Q: This site mixes exposed strand backbone, aromatic and methionine side chains, and charged loops. How can a binder cover the greasy parts while satisfying the polar ones?
The target, a beta/gamma crystallin 'Greek key' domain-containing protein from Clupeocephala: MSATDMNRGRIVFYEERNFQGRSWDCSGDCADMSSYMNRCHSCRVERGCFMVYDRTNYMGNQYFMRRGEYHRGSYRIRIYERENFGGQMYELMDDCDNIMDRYRMNSFMSCNVMDGHWLMYEQPMYRGRQMYMRPGEYRNFTNMGSSGGMRFMSMRRIMDSYY
The starting minibinder: MEKQKLIISQPPLNSDDIFDIPAEDIEEFLAALVYLARQGYPIVEILDENGNVIEELSQDEFKKMLKKLIEKAIEKHPEIKEELEELKKAVQ

The predicted pose of the binder on its target:
């Protein structure tokens, strides 16, 4: 995550929900928050306004945050090598720009969206056809759509839905 | 740069069953759809539970369908009417 200070502001980031856990307060811009905390599940804009980015270096989706309290929604998905939740499993809580590169998987044929709302992409780096996935079970991708099924190579969270 | 086709896999959106869940889950789901409607996908395909395409919508048709879906959600969950009315305005 990164953020820009738009009006002489102050924002406090918390690792846990409900403004708990380790915190770091910010006045000014931050290109890479990973230097200060491992994760952020809540934040509070105490003064001013911030543009918060879901990637480092002011990249990714933008979230305009005025004075107030913000909770990051839970995001959790289990991805499986074979259909019907078979084979090797990996659990993710963040975006993935290349599924096959990041995980030692020969294929990705099913998933269980446990929390959050997701976009699945047929190509790496969030390109190509996209499939929206809400919480639920997705047991087989090979029979979906009009073109003989879908294969996913990247995925990201839909975070704007909370503003 | 042109947006790609969006695919939505789910029970049919006109089914009453999608509103038999907690109000906060409905609001979260509809907010995600409003976000997607604002992204400007030229084509939105809706799949049934077997993966077959049951509707193909233009951007405008998707927005119109989403407004109707929000109106139905208000009928089923009047306790979050104000929140849902704000979502309906955001479909612009």

A: It begins with an N-terminal stretch along target Gln130 to Tyr132, and its first helix over target His117, Leu119 and Tyr132. All structures and outcomes here are computed, with no experimental check.

Q: The first round edits binder Ile7 to Pro and Phe29 to Gln. Ile7 bonds to the backbone of target Gln130 and Tyr132; Phe29 touches target His117, Tyr132 and Arg134. Which way does binding move?

A: Upward, in the prediction, making this the parent sequence. Pro7 keeps the Tyr132 bond but loses the other, and Gln29 still touches His117. These thinner contacts don't explain the gain.

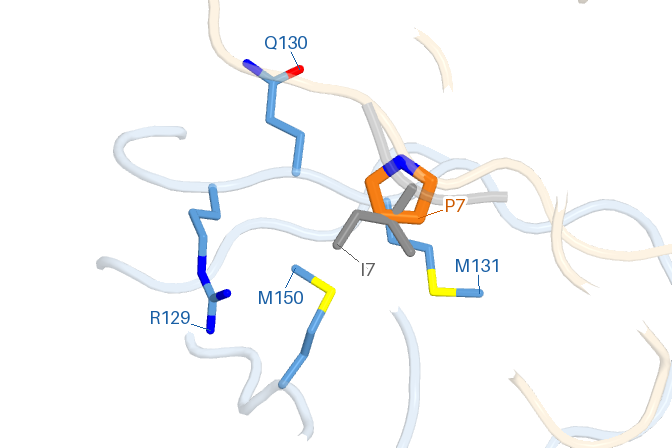
Ile7 to Pro near target Gln130 and Met131, with old side chain gray, new orange and target residues blue. Only one of the repeated predictions is pictured each time, with dashes for its possible hydrogen bonds; a bond that most other predictions lack is treated as absent in the text.

Q: Could Pro7 to Leu and Arg38 to Met boost binding? Pro7 touches target Met131 and Tyr132; Arg38 has no steady partner.

A: No, predicted binding falls. The pose shifts, Leu7 restores the backbone bond to target Gln130, and Met38 only grazes the target. Proline's rigidity may matter more than that bond.

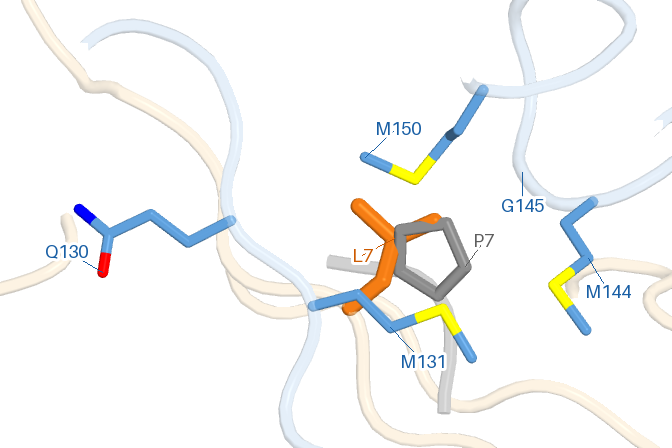
Pro7 to Leu near target Gln130, Met131 and Met150.

Q: How do Gln29 to Phe and Glu45 to Pro alter recognition? Gln29 touches target His117; Glu45 hydrogen-bonds to target Ser146.

A: Predicted recognition worsens greatly, leaving no reliable pose. The starting design accommodates Phe29, so suspicion falls on proline, which removes a hydrogen-bonding side chain and may disrupt the binder's second strand.

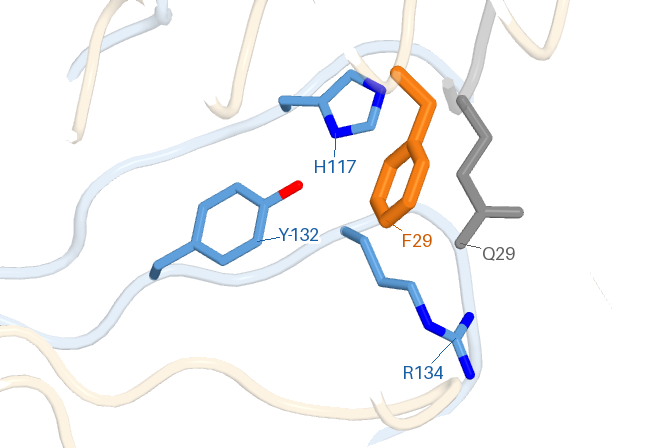
Gln29 to Phe near target His117, Tyr132 and Arg134.

Q: Where do Gln10 to Leu and Glu28 to Asp take binding? Gln10 makes a backbone hydrogen bond with target Arg134; Glu28 grazes target Arg72, Gly73 and His117.

A: Upward, by prediction, giving a new parent sequence. The pose shifts, Leu10 lies against target Tyr132, and Asp28 only brushes His117. Covering the aromatic ring plausibly helps, though neither edit is tested alone.

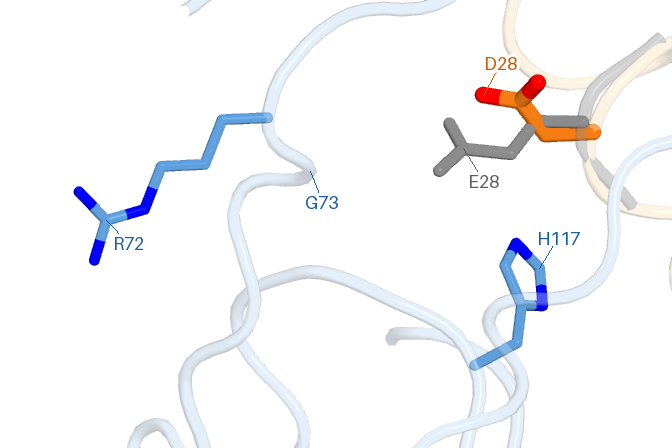
Glu28 to Asp near target Arg72, Gly73 and His117.

Q: Could Leu6 to Ile and Glu24 to Lys strengthen binding? Leu6 rests on target Gly128 and Arg129; Glu24 has no lasting contact.

A: No, they likely weaken it. Lys24 finds no partner, while Ile6 moves to target Gln130 and Met131, and binder Ser9 loses its backbone bond to Gln130. The strand seems to slip out of register.

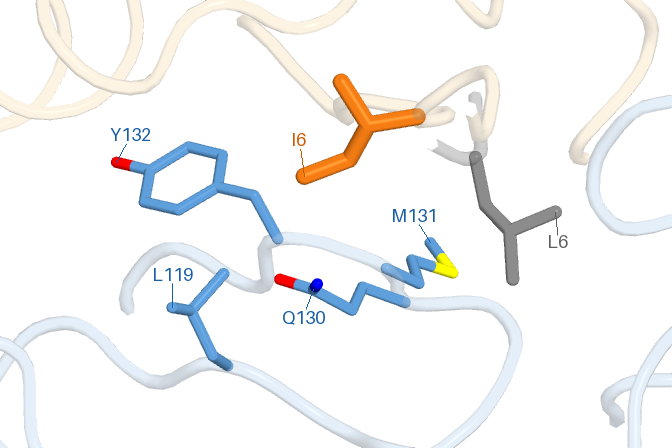
Leu6 to Ile near target Gln130 and Met131, with the old binder laid onto the new pose.

Q: What do Pro7 to Ser and Leu36 to Ser do to recognition? Pro7 now touches target Arg129, and Leu36 covers target Leu119 and Tyr132.

A: Modelled recognition worsens sharply, and no pose is dependable. Serine probably both loosens the loop and leaves the hydrophobic patch poorly covered.

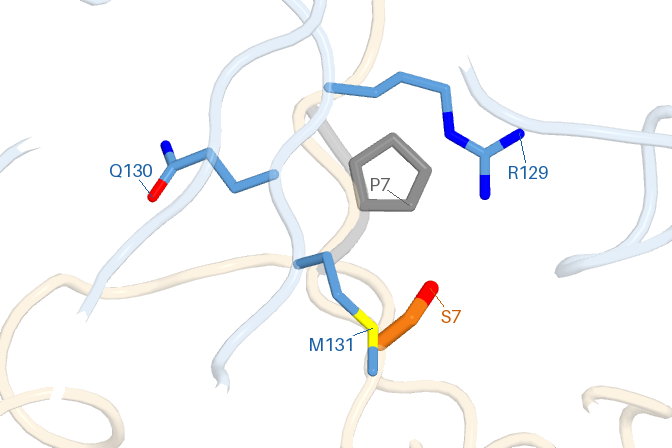
Pro7 to Ser near target Arg129, Gln130 and Met131, with the variant laid onto the earlier pose.

Q: This round combines Met1 to Arg, Leu6 to Phe, Ala31 to Ser and Leu87 to His. Only Leu6 has steady contacts, with target Gly128 and Arg129. Which way does binding go?

A: Upward, as computed, and all four enter the parent sequence. Phe6 lies on target Gly128, and binder Gln4 gains a hydrogen bond to target Gln130. Arg1 stays free; Ser31 and His87 skim the target's tail. A flat ring may suit glycine's exposed backbone, but the credit is shared.

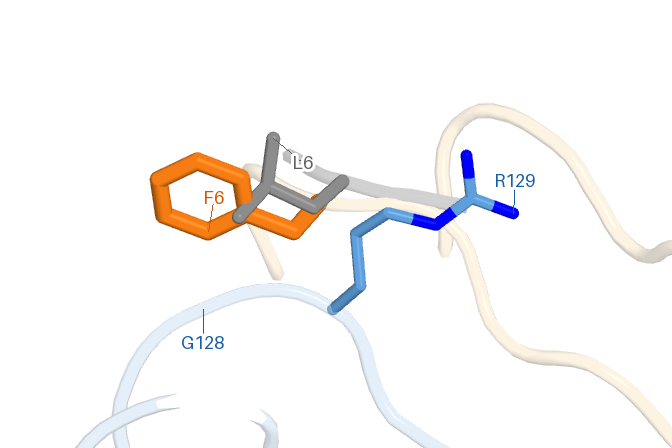
Leu6 to Phe near target Gly128 and Arg129.

Q: Could Phe6 to Ile and Glu27 to Leu improve binding? Phe6 covers target Gly128; Glu27 has no steady partner.

A: No, expected binding drops. Leu27 stays free, while Ile6 shifts to target Gln130 and Tyr132, and binder Gln4 and Pro7 lose their bonds to Gln130. The ring may help hold the register.

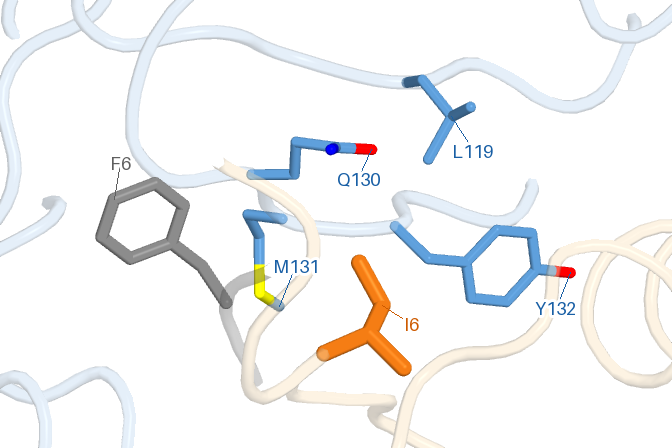
Phe6 to Ile near target Gln130 and Tyr132, with the old binder laid onto the new pose.

Q: How do Glu24 to Asn, Asp28 to Met, Glu45 to Lys and Gly51 to Ala affect recognition? On the target, Glu24 grazes Asn18, Asp28 and Glu45 form salt bridges with Arg17 and Arg129 respectively, and Gly51 bonds to Gly145's backbone.

A: Predicted recognition worsens. Asn24 is unpartnered, Ala51 bonds to target Met144 instead, and both salt bridges vanish. Lys45 puts positive charge beside Arg129, so electrostatics is a likely cause.

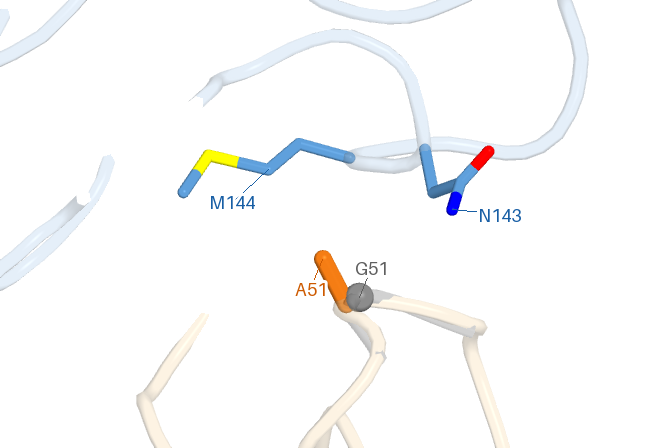
Gly51 to Ala near target Asn143 and Met144, with the old binder laid onto the new pose.

Q: In what direction do Glu27 to Leu and His87 to Leu move binding? Glu27 is free, and His87 brushes target Tyr163.

A: Predicted binding stays about level, and the parent sequence stands. Both leucines reach Tyr163, but binder Ala90 loses it. Contacts with this possibly mobile tail may be worth little.

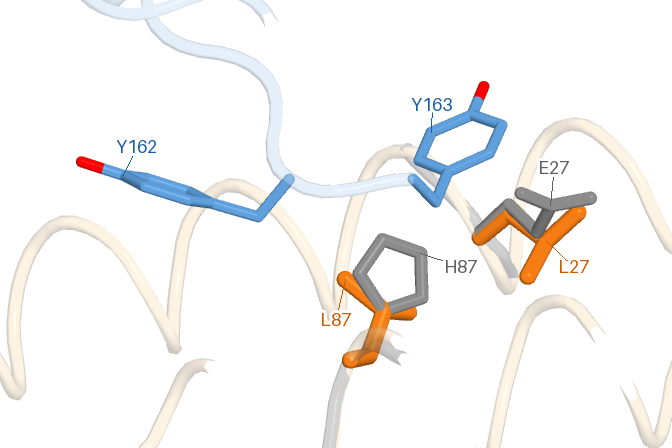
His87 to Leu and Glu27 to Leu near target Tyr162 and Tyr163, with the old binder laid onto the new pose.

Q: Could Phe6 to Ile with Ile21 to Glu boost binding? Phe6 sits on target Gly128; Ile21 has no steady target contact.

A: No, predicted binding falls steeply. Ile6 again slides along the target strand. Glu21 finds no partner, so contacts don't explain the extra loss; the charge may disturb the binder's own packing.

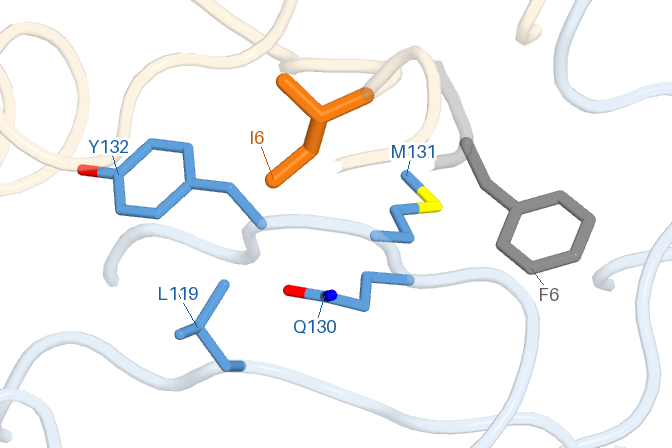
Phe6 to Ile near target Gln130, Met131 and Tyr132, with the old binder laid onto the new pose.

Q: How do Phe6 to Val and Glu24 to Asp change recognition? They start at target Gly128 and, faintly, Asn18, respectively.

A: Recognition worsens in the model. Val6 touches target Gly128 and Arg129, and Asp24 gains a salt bridge with target Arg66. Perhaps that cannot repay the lost ring.

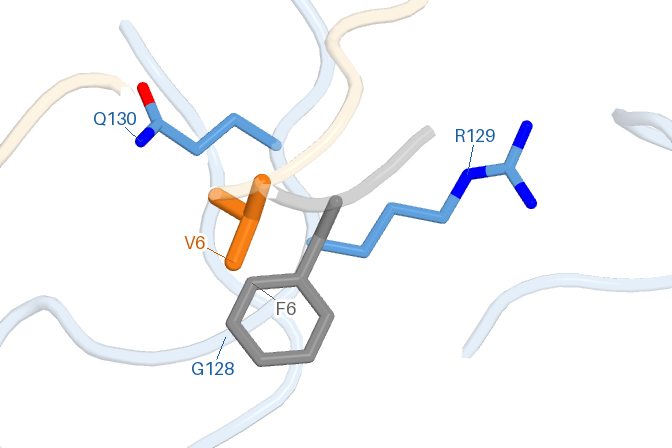
Phe6 to Val near target Gly128, Arg129 and Gln130.

Q: Where does binding go with Phe6 to Ile and His87 to Leu, which start on target Gly128 and lightly on Tyr163?

A: Downward, by prediction. Leu87 has no steady contact, and Ile6 shifts to target Gln130 and Tyr132. Since Leu87 appears in the level round, Ile6 is the likelier cause.

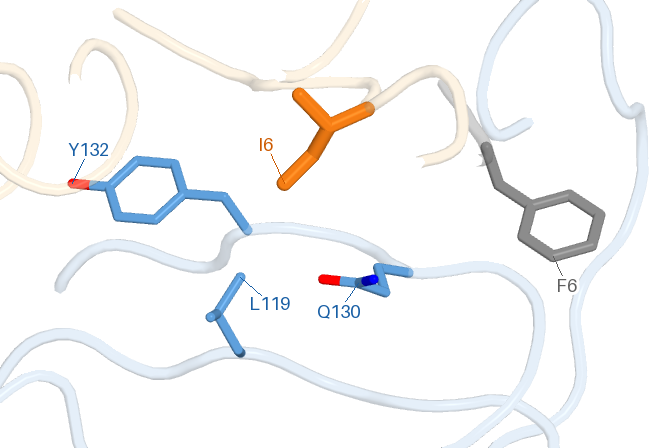
Phe6 to Ile near target Gln130 and Tyr132, with the old binder laid onto the new pose.

Q: Could Gln4 to Met with Phe6 to Ile strengthen binding? Gln4 hydrogen-bonds to target Gln130, and Phe6 covers target Gly128.

A: No, it likely weakens. Ile6 stays at target Gly128 and Arg129, so slipping cannot explain every isoleucine result. Met4 only grazes Gln130; losing both hydrogen bond and ring probably matters.

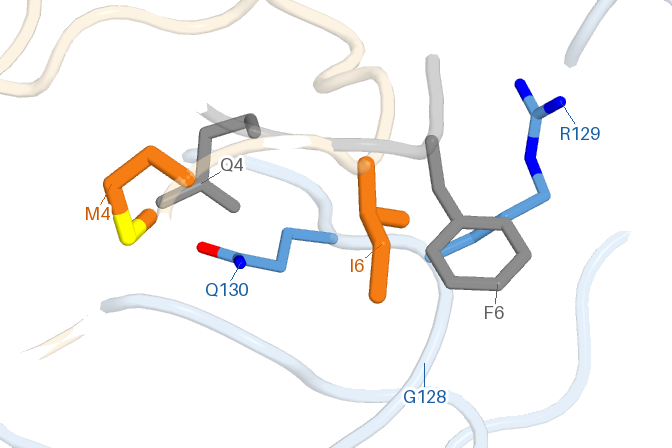
Phe6 to Ile and Gln4 to Met near target Gly128, Arg129 and Gln130.

Q: How do Leu36 to Phe and Gly51 to Leu alter recognition? Leu36 covers target Leu119 and Tyr132; Gly51 bonds to target Gly145.

A: Computed recognition worsens greatly. Phe36 additionally reaches target Ile158, and Leu51 meets target Tyr138, Phe141 and Met144. However, the Gly145 bond disappears, as does binder Tyr35's bond to target Arg156. The added bulk may pry the surfaces apart.

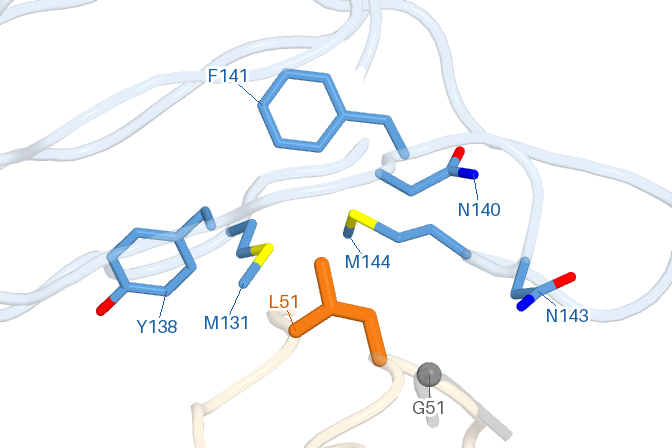
Gly51 to Leu near target Tyr138, Phe141 and Met144.

Q: Which way do Gln29 to Arg and Leu47 to Ala move binding? Gln29 touches target His117 and hydrogen-bonds to target Arg134; Leu47 contacts target Met131 and Met144.

A: Far downward, in the prediction. Arg29 faces Arg134's like charge, and Ala47 loses both methionines. Repulsion and lost hydrophobic packing could each contribute.

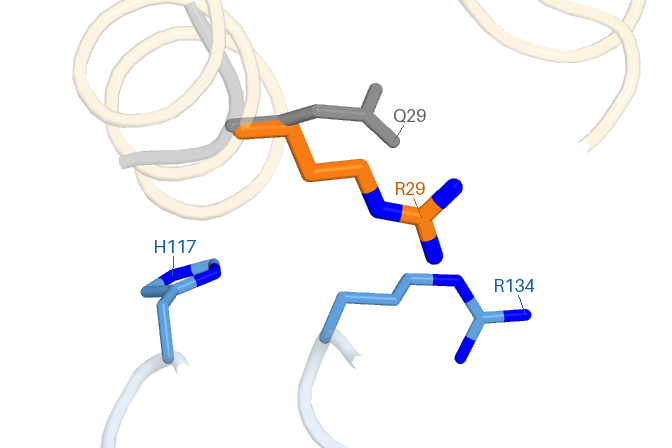
Gln29 to Arg near target His117 and Arg134, with the old binder laid onto the new pose.

Q: Could Pro11 to Leu and Glu45 to Asp boost binding? Pro11 touches target Met131, Tyr132 and Arg134; Glu45 pairs with target Arg129 and Ser146.

A: No, predicted binding drops heavily. The pose shifts, Leu11 touches target Met131 and Tyr138, and Asp45 loses both partners. Aspartate may be too short despite keeping the charge.

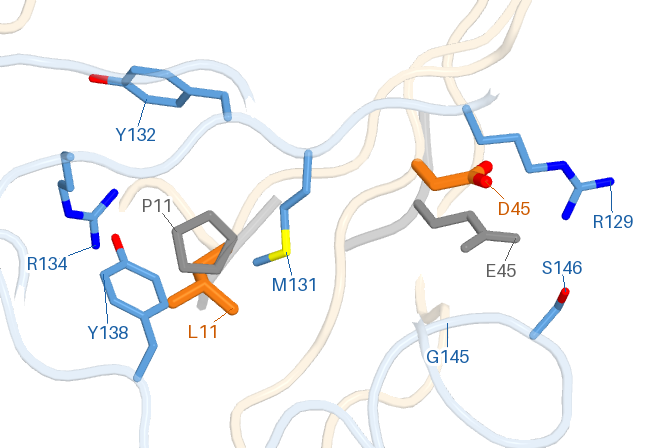
Pro11 to Leu and Glu45 to Asp near target Arg129, Met131, Arg134 and Ser146.

Q: Which design is best overall?

A: The parent sequence from round seven, with a confident modelled interface and far better predicted binding than the start. It carries Arg1, Phe6, Pro7, Leu10, Asp28, Gln29, Ser31 and His87.
Its sequence: REKQKFPISLPPLNSDDIFDIPAEDIEDQLSALVYLARQGYPIVEILDENGNVIEELSQDEFKKMLKKLIEKAIEKHPEIKEELEEHKKAVQ

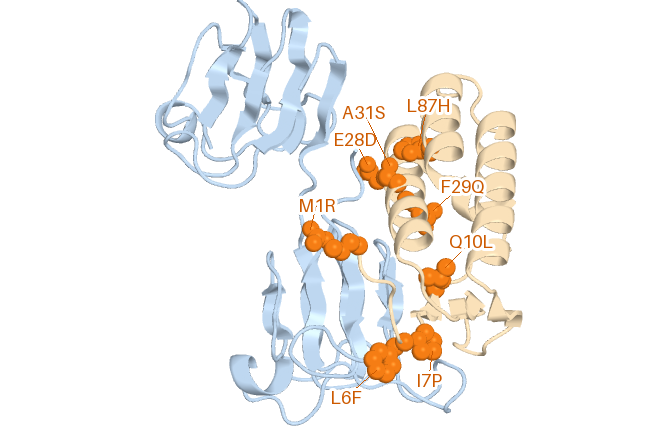
The final complex, target pale blue and binder pale orange, with side chains that differ from the start as orange spheres.

Q: What does this target want from a binder?

A: The predictions favor a strand paired with target Gln130 to Tyr132 through binder Pro7 and Ser9, flanked by Phe6 over target Gly128 and a rigid Pro11. They favor binder Leu10 and Leu36 on target Tyr132, Leu47 on the target methionines, and compact Gly51 at target Gly145. Around the rim, binder Asp28, Gln29 and Glu45 complement target Arg17, Arg134 and Arg129 respectively.

Because edits come in groups, these preferences are inferences. They argue against isoleucine or valine at binder position 6, positive charge facing those arginines, a shorter acid or proline at 45, serine or phenylalanine at 36, and bulk at 51.